Mutating a minibinder against a bacterial DUF1579 protein

The target is a bacterial DUF1579 domain-containing protein, and the sequence used here may cover only one domain of it.

Target sequence: MRDEACCDFDFVLGDWKVRHRRLTVRLAGSDQWEEFDGTSSTRPVLGGNGNIEDNWIDFPGGAYRAVAFRSFDKASGQWAIWWLDQRNPHHLDVPVVGRFENGVGTFLSDDSFEGKPIKVRFIWLRQDADSCRWEQAFSTDGGASWETNWTMQFSRAAQVRPQA

The site spans several beta strands and their neighboring loops, with a mix of aromatic, aliphatic and charged side chains. The binder is a 76-residue miniprotein with three helices.

Starting design: SERYFTDEEEENKARLLKKSAVYLKEHGVTGSGMNRDEEDSEADRAAREAFVESLTPEERAQYEAMMAKFRQILNQ

The two are predicted to dock like this:
Amino acid sequence: MRDEACCDFDFVLGDWKVRHRRLTVRLAGSDQWEEFDGTSSTRPVLGGNGNIEDNWIDFPGGAYRAVAFRSFDKASGQWAIWWLDQRNPHHLDVPVVGRFENGVGTFLSDDSFEGKPIKVRFIWLRQDADSCRWEQAFSTDGGASWETNWTMQFSRAAQVRPQA
Amino acid sequence: SERYFTDEEEENKARLLKKSAVYLKEHGVTGSGMNRDEEDSEADRAAREAFVESLTPEERAQYEAMMAKFRQILNQ
């Protein structure tokens, strides 16, 4: 029997337009944001216990592709999310790890920024059938406070549905 | 659809990713990857290369096939 928690990410399946907002200077109290567009296409893998997301990101400094791979671990009850960037295609990073509670997915990893330790947090929000949202934040104080520095607002891509 | 991987092939991918995550964490590699506006440090690259070198021949073939598939997706 499948664990019901493995369906947590089913809301991201399909094809999306994505509106990106990204803080230009991080961990400096800045309020300067860049906005840009992208697309996302997510399909199930691992018999439905995971998924792969193919991103095209029209970043002002140069458009690029990236893959998110998500896998549910039944033993821990948690999801792991890996990101593989076109600009470093031969190596995978350490994943963010977390779970959904009350419709909100929270995922954490350790990282460094300018040589100093930080924590990274993803927030995934299901909004409705045609929209969802992702946010990233950094913390320099062990998770006591957070600066959001990248958001993605998803809307269903205009698609020709099989109607005739 | 193009989902003709066997369940075993998909499980091997997940297993190798989990093995990589454990190894890299034990060797001090951090990062979500989504913040890669900067190049990896030499230490992080060396740790990733050492992980691949630690794999059996069968595991390495599976890992390289997985990476080739991701590269295929990224180049479309």
């Amino acid at each position: 029997m499948r664990d019901e928690a493995c369906c947590d990410f089913d809301f991201v399946l399909g094809d999306w337009k994505v509106r990106h907002r990204r803080l230009t200077v991080r961990l400096a109290g800045s309020d300067q944001w860049e906005e840009f567009d992208g697309t996302s296409s997510t399909r199930p893998v691992l018999g439905g216990n995971g998924n792969i997301e193919d991103n095209w990101i029209d970043f002002p400094g140069g458009a690029y592709r990236a893959v998110a791979f998500r896998s549910f671990d039944k033993a821990s009850g948690q999801w792991a999310i890996w990101w593989l960037d076109q600009r470093n295609p031969h190596h995978l990073d350490v994943p963010v790890v977390g779970r959904f509670e009350n419709g909100v997915g929270t995922f954490l990893s350790d990282d460094s920024f300018e040589g100093k330790p930080i924590k990274v947090r993803f927030i995934w929000l299901r909004q409705d059938a045609d929209s969802c949202r992702w946010e990233q934040a950094f913390s320099t104080d062990g998770g006591a406070s957070w600066e959001t520095n990248w958001t993605m607002q998803f809307s269903r891509a205009a698609q020709v549905r099989p109607q005739a | 659809s193009e989902r003709y991987f066997t369940d075993e092939e998909e499980e091997n991918k997940a297993r190798l990713l989990k093995k990589s995550a454990v190894y890299l964490k034990e060797h001090g590699v951090t990062g979500s990857g989504m913040n890669r506006d900067e190049e990896d440090s030499e230490a992080d690259r060396a740790a990733r290369e050492a992980f691949v070198e630690s794999l059996t021949p069968e595991e390495r073939a599976q890992y390289e096939a997985m990476m080739a598939k991701f590269r295929q997706i990224l180049n479309q």

All structures here are computed, as are the effects on binding, and none has been checked by experiment. Each trial mutates the incumbent, meaning the best binder so far, and is judged against it. The first incumbent is the starting design, which the model cannot place reliably on the target.

Trial 1. Glutamate 10 to valine, in helix 1, together with glycine 31 to histidine, in the loop that follows, is predicted to be deleterious. The pair removes a negative charge and adds bulk at a flexible position. Neither design has a dependable placement, so contacts cannot say which change matters.

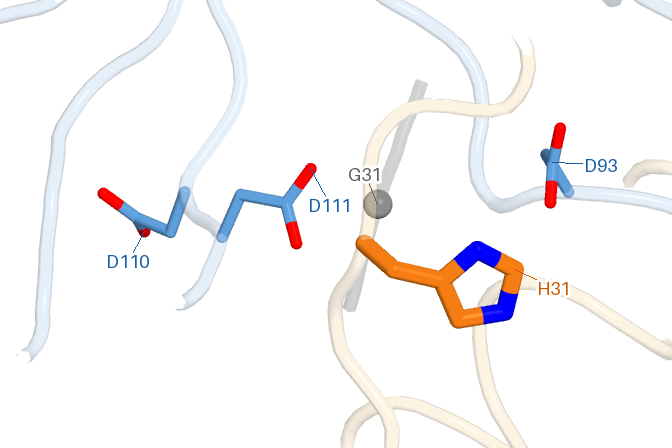
Glycine 31 to histidine, with the old residue in gray, the new side chain in orange and target Asp93, Asp110 and Asp111 in blue. Only one of the repeated predictions is pictured each time, with dashes for its possible hydrogen bonds; some don't hold up in repeat predictions, and the text doesn't count them.

Trial 2. With methionine 34 to alanine, in the same loop, the binder is predicted to bind worse. A long, adaptable nonpolar side chain shrinks to a methyl group. That may leave less surface to bury, though both poses are too uncertain to show it.

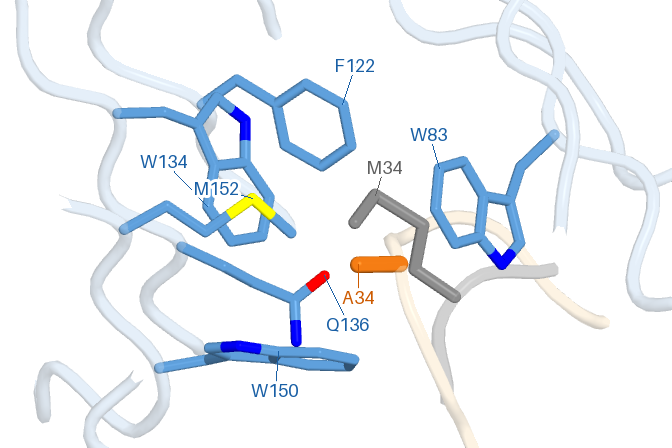
Methionine 34 to alanine, with target Trp83, Phe122, Trp134 and Trp150.

Trial 3. Glycine 31 to serine, made alone, is predicted to be deleterious. There are no trustworthy contacts to compare. Since even a small side chain is disfavored, the loop may need backbone angles that glycine reaches most easily, which would also fit trial 1.

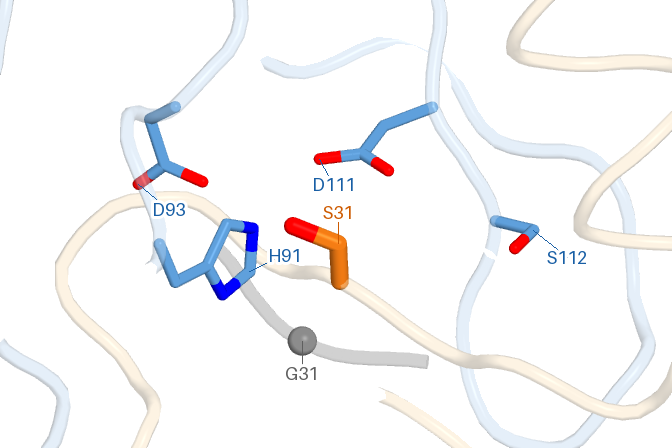
Glycine 31 to serine near target His91, Asp93 and Asp111, with the old binder overlaid on the new pose.

Trial 4. Serine 32 to alanine plus arginine 36 to serine makes the design less likely to bind, by the model. The loop loses a hydroxyl and a positive charge at once. Docking remains unresolved, and the two effects cannot be separated.

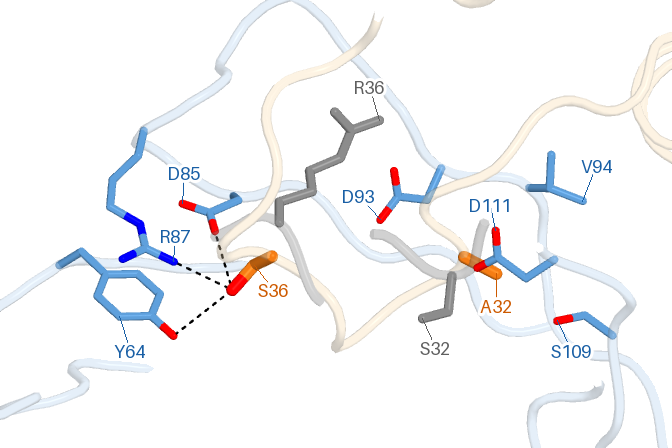
Serine 32 to alanine and arginine 36 to serine, with target Asp85, Asp93, Val94 and Asp111.

Trial 5. Changing leucine 17 to glutamine, in helix 1, is predicted to be deleterious. An amide is costlier to bury than a hydrocarbon, so packing within the binder or against the target may suffer. No reliable interface is available to confirm this.

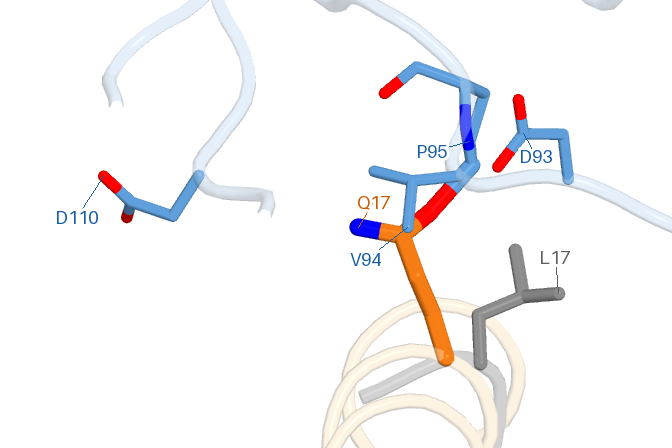
Leucine 17 to glutamine near target Asp93, Val94 and Pro95, with the old binder overlaid on the new pose.

Trial 6. The variant carrying leucine 74 to asparagine, near the end of helix 3, is predicted to bind worse. Asparagine is polar and a poorer helix former than leucine. Either property could matter, but the binder's position is still undefined.

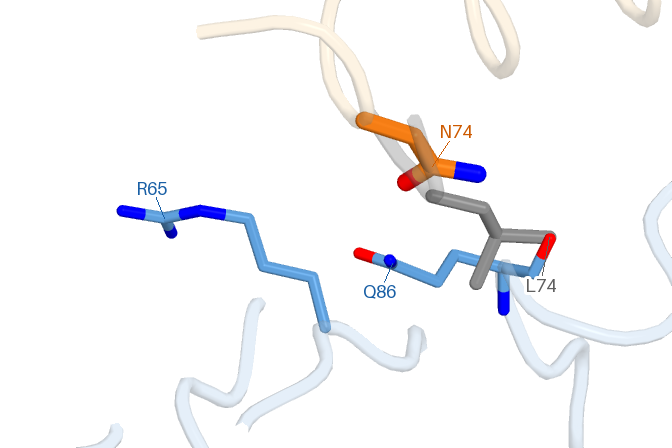
Leucine 74 to asparagine near target Arg65 and Gln86, with the old binder superposed on the new pose.

Trial 7. Phenylalanine 70 to tyrosine, also in helix 3, is predicted to be deleterious. The ring stays and gains a hydroxyl, which needs room and a hydrogen-bond partner if buried. Without a settled pose, that explanation is only a possibility.

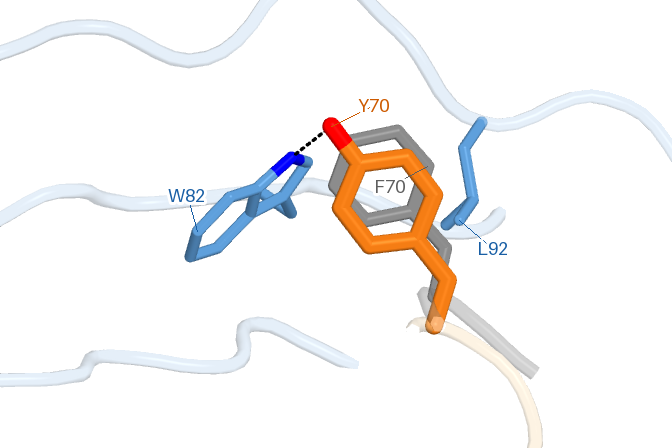
Phenylalanine 70 to tyrosine near target Trp82 and Leu92, with the old binder superposed on the new pose.

Trial 8. Leucine 17 to asparagine with arginine 36 to lysine gives a design that the model finds less likely to bind. The loop keeps its charge while helix 1 again trades a hydrocarbon for an amide. This echoes trial 5, although no firm contacts assign the loss to either mutation.

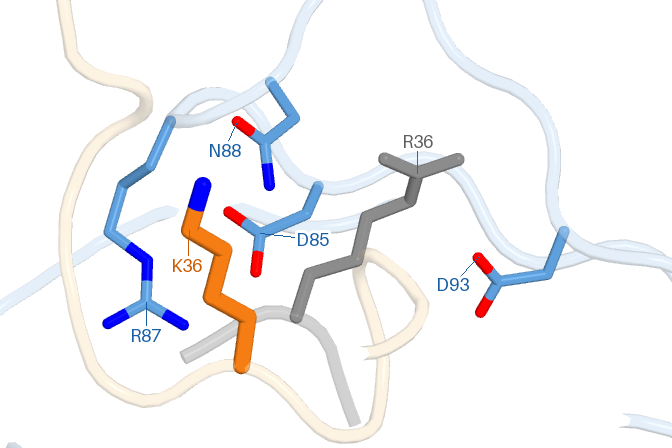
Arginine 36 to lysine, with target Asp85, Arg87, Asn88 and Asp93.

Trial 9. Leucine 74 to tyrosine is predicted to be deleterious. The pose again offers no dependable explanation. Both a small amide and a large aromatic now fall short of leucine, suggesting a preference for a medium-sized aliphatic side chain.

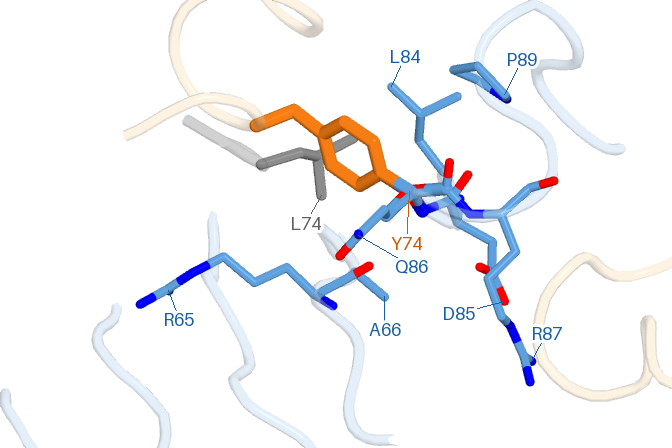
Leucine 74 to tyrosine, with target Arg65, Ala66, Leu84 and Gln86.

Trial 10. After arginine 3 to tyrosine, in the N-terminal loop, and leucine 17 to valine, the design is predicted to bind worse. Valine is nonpolar but shorter than leucine and less suited to a helix. It may fill the space poorly, though the lost arginine could also matter and the interface remains uncertain.

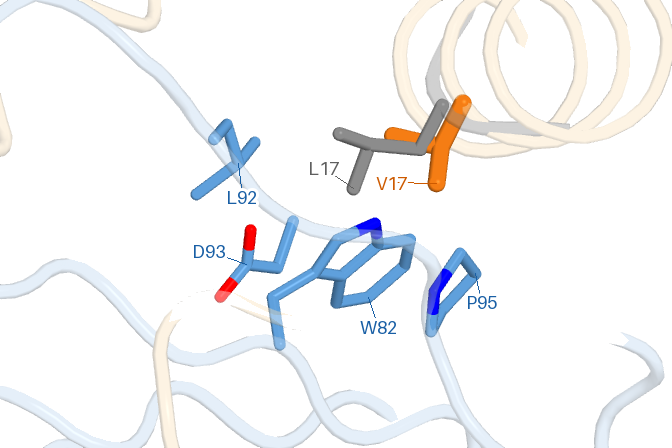
Leucine 17 to valine near target Trp82, Leu92 and Pro95, with the old binder overlaid on the new pose.

Trial 11. Leucine 24 to isoleucine, in helix 1, combined with glycine 31 to tyrosine, is predicted to be deleterious. One adds a branch next to the helical backbone and the other puts a large ring in the loop. Contacts are uninformative, but the result agrees with the other replacements of binder Gly31.

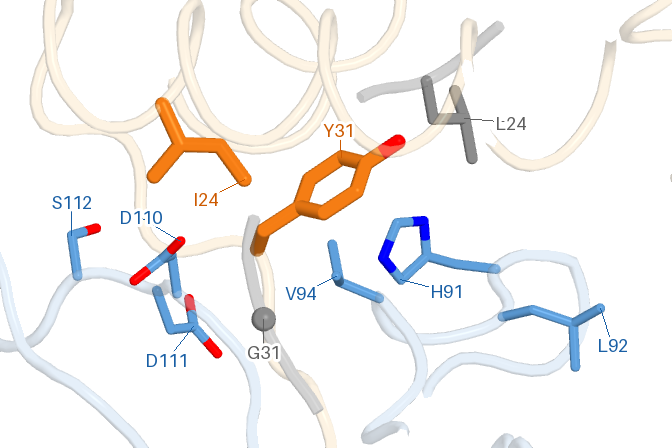
Leucine 24 to isoleucine and glycine 31 to tyrosine, with target Leu92, Val94, Asp110 and Asp111.

Trial 12. Phenylalanine 70 to leucine and isoleucine 73 to alanine leave the design less likely to bind, by the model. Both trim nonpolar bulk from one face of helix 3. Reduced packing is plausible, but neither design docks clearly enough to demonstrate it.

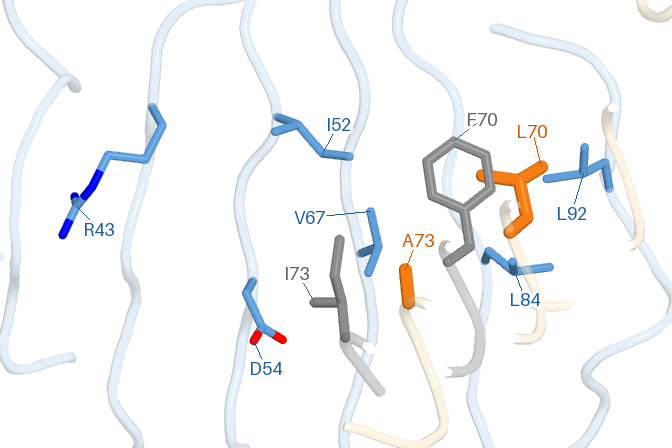
Phenylalanine 70 to leucine and isoleucine 73 to alanine, with target Ile52, Asp54, Val67 and Leu84.

Trial 13. Methionine 67 to asparagine is predicted to be deleterious. A short polar group may disrupt that same nonpolar face of helix 3, an inference from chemistry alone. The starting design is still the incumbent, with no mutation carried forward.

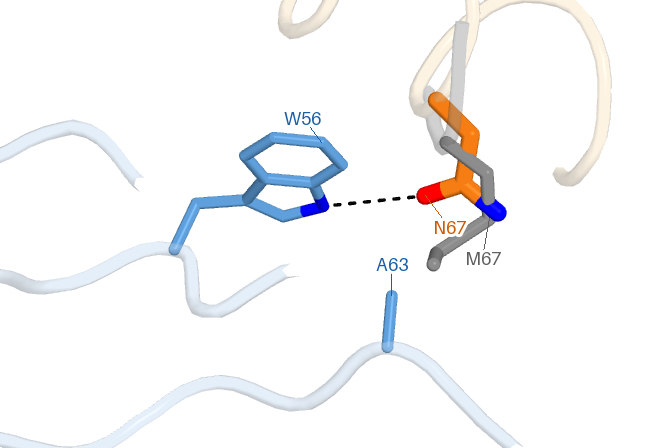
Methionine 67 to asparagine near target Trp56 and Ala63, with the old binder overlaid on the new pose.

Trial 14. Serine 32 to alanine with asparagine 35 to aspartate, both in the loop after helix 1, is predicted to be beneficial. The binder now takes a well-defined position. Its Ala32 rests against target Val94 and makes a backbone hydrogen bond to target Asp111. Its Asp35 lies against target Trp150 and forms salt bridges with target Arg22 and Arg26. A methyl suits a nonpolar neighbor, and a carboxylate complements arginines as a neutral amide cannot, so both may contribute. Neither is tested alone, and Ala32 also appears in the unfavorable pair of trial 4. Both mutations pass into the new incumbent.

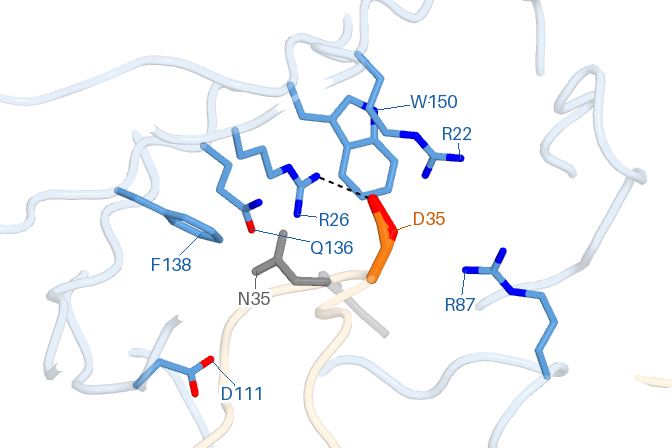
Asparagine 35 to aspartate, with target Arg22, Arg26, Arg87 and Trp150.

Trial 15. Arginine 36 to glutamate with glutamate 38 to lysine, both in that loop, is predicted to be strongly deleterious. In the incumbent, binder Arg36 forms a salt bridge with target Asp111. Binder Glu38 lies against target Phe113 and Glu114, and hydrogen-bonds to target Ser112 and the backbone of Glu114 and Gly115. The variant loses its defined pose. Although net charge is unchanged, the new glutamate would probably repel the target aspartate, and a lysine side chain cannot accept hydrogen bonds from backbone amides. The pair is discarded.

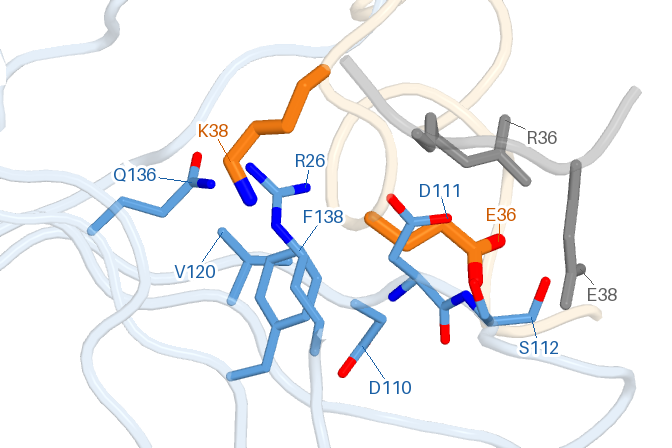
Arginine 36 to glutamate and glutamate 38 to lysine near target Arg26, Asp111 and Ser112, with the variant superposed on the earlier pose.

Trial 16. With aspartate 37 to proline, the design is predicted to bind far worse. Binder Asp37 has no persistent contact with the target, yet the variant can no longer be placed reliably, so lost side-chain contacts do not explain the result. Proline may restrict the loop's shape in this particular design. The incumbent stays.

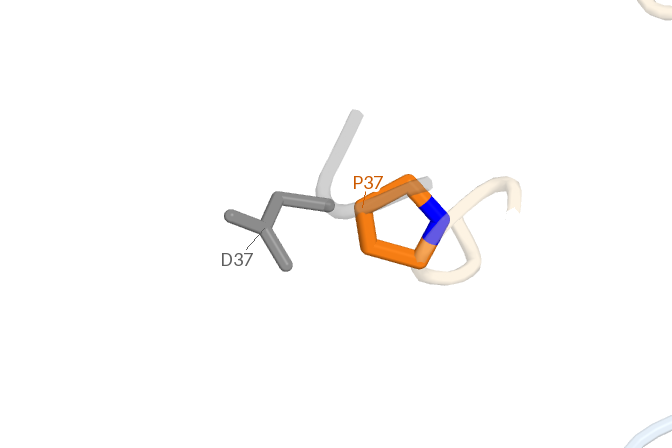
Aspartate 37 to proline, with the variant superposed on the earlier pose and no target residue near enough to draw.

Trial 17. Methionine 34 to proline makes the design far less likely to bind, by the model. The incumbent's Met34 nestles among target Trp83, Phe122, Trp134 and Trp150, while its backbone hydrogen-bonds to target Gln136. The variant has no dependable placement and is dropped. Like alanine in trial 2, proline probably lacks the reach to fill this aromatic pocket, and it also stiffens the backbone and removes its amide hydrogen.

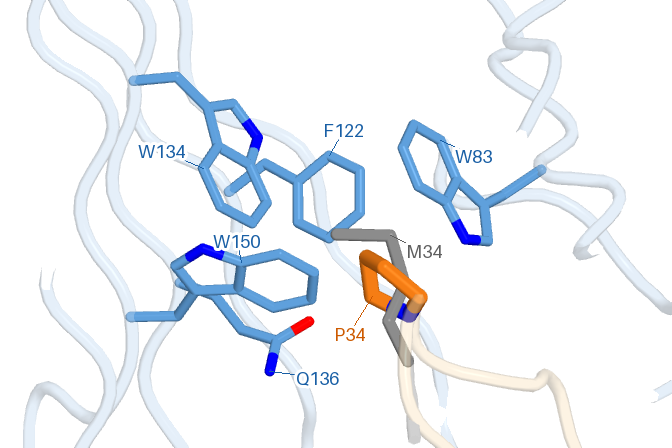
Methionine 34 to proline, with target Trp83, Phe122, Trp134, Gln136 and Trp150.

Trial 18. Lysine 13 to methionine, in helix 1, is predicted to be strongly beneficial. Both side chains lie against target Phe69, but methionine does so without bringing a charge to the ring, which probably makes burial easier. Contacts also appear elsewhere: binder Glu10 hydrogen-bonds to the backbone of target Leu46, binder Ile73 meets target Val67, and binder Gln76 hydrogen-bonds to target Asp54. This suggests that helices 1 and 3 both sit more snugly on the target. The variant becomes the incumbent.

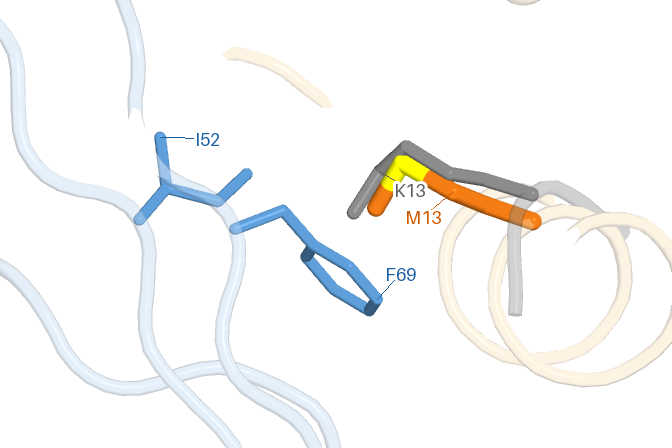
Lysine 13 to methionine, with target Ile52 and Phe69.

Trial 19. Aspartate 37 to proline together with phenylalanine 70 to leucine is predicted to be roughly neutral. Neither residue at binder position 37 engages the target consistently. Binder Phe70 touches target Val67 and Leu84, whereas the smaller leucine keeps only the latter. The contrast with trial 16 shows that the cost of this proline depends on context. Binder Met13 may make the interface more tolerant, although compensation by Leu70 cannot be excluded. Neither mutation is kept.

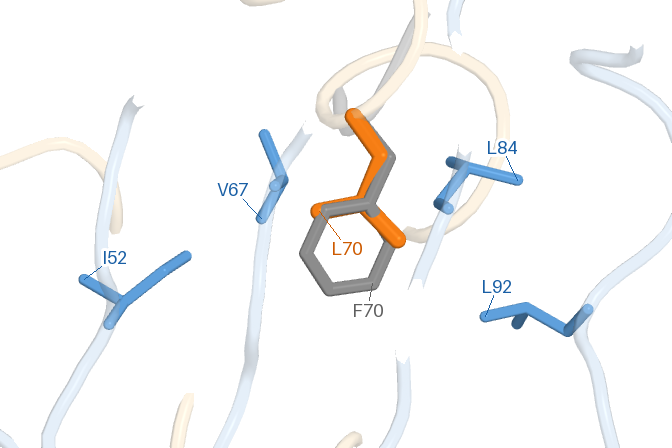
Phenylalanine 70 to leucine, with target Ile52, Val67, Leu84 and Leu92.

The best design overall comes from trial 18 and carries lysine 13 to methionine, serine 32 to alanine and asparagine 35 to aspartate. It is predicted to bind far better than the start, with a confidently modeled interface.

Final design: SERYFTDEEEENMARLLKKSAVYLKEHGVTGAGMDRDEEDSEADRAAREAFVESLTPEERAQYEAMMAKFRQILNQ

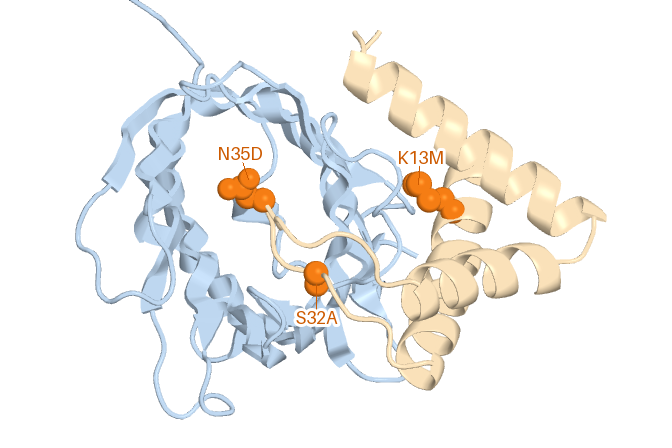
The final complex, with the target in pale blue, the binder in pale orange and the side chains that differ from the start as orange spheres.

The predictions favor a binder that combines nonpolar helical surfaces with a closely fitted loop. On helix 1, Met13 and Leu17 cover target Phe69, and the leucine also reaches target Trp82 and Leu92. On helix 3, Met67, Phe70, Ile73 and Leu74 together cover target Val67, Leu84 and Leu92. These binder positions suit uncharged, hydrophobic side chains, with hydrogen bonds nearby from binder Tyr4, Glu10 and Gln76.

In the binder's loop, the favored pattern is glycine at 31, a small residue such as alanine at 32, a long nonpolar side chain at 34 and a carboxylate at 35. The backbone from 31 to 33 hydrogen-bonds to target Asp111, binder Met34 occupies the aromatic pocket, and binder Asp35 pairs with target Arg22, Arg26 and Arg87. Binder Arg36 supplies a positive charge for target Asp111, and binder Glu38 an acceptor for the backbone of target Glu114.

The predictions argue against replacing binder Gly31, shortening Met34, reversing the charges at 36 and 38 together, or adding polar groups to the nonpolar helical faces. Proline is strongly disfavored at 34 and risky at 37, where it is tolerated only in the design that also carries Met13 and Leu70.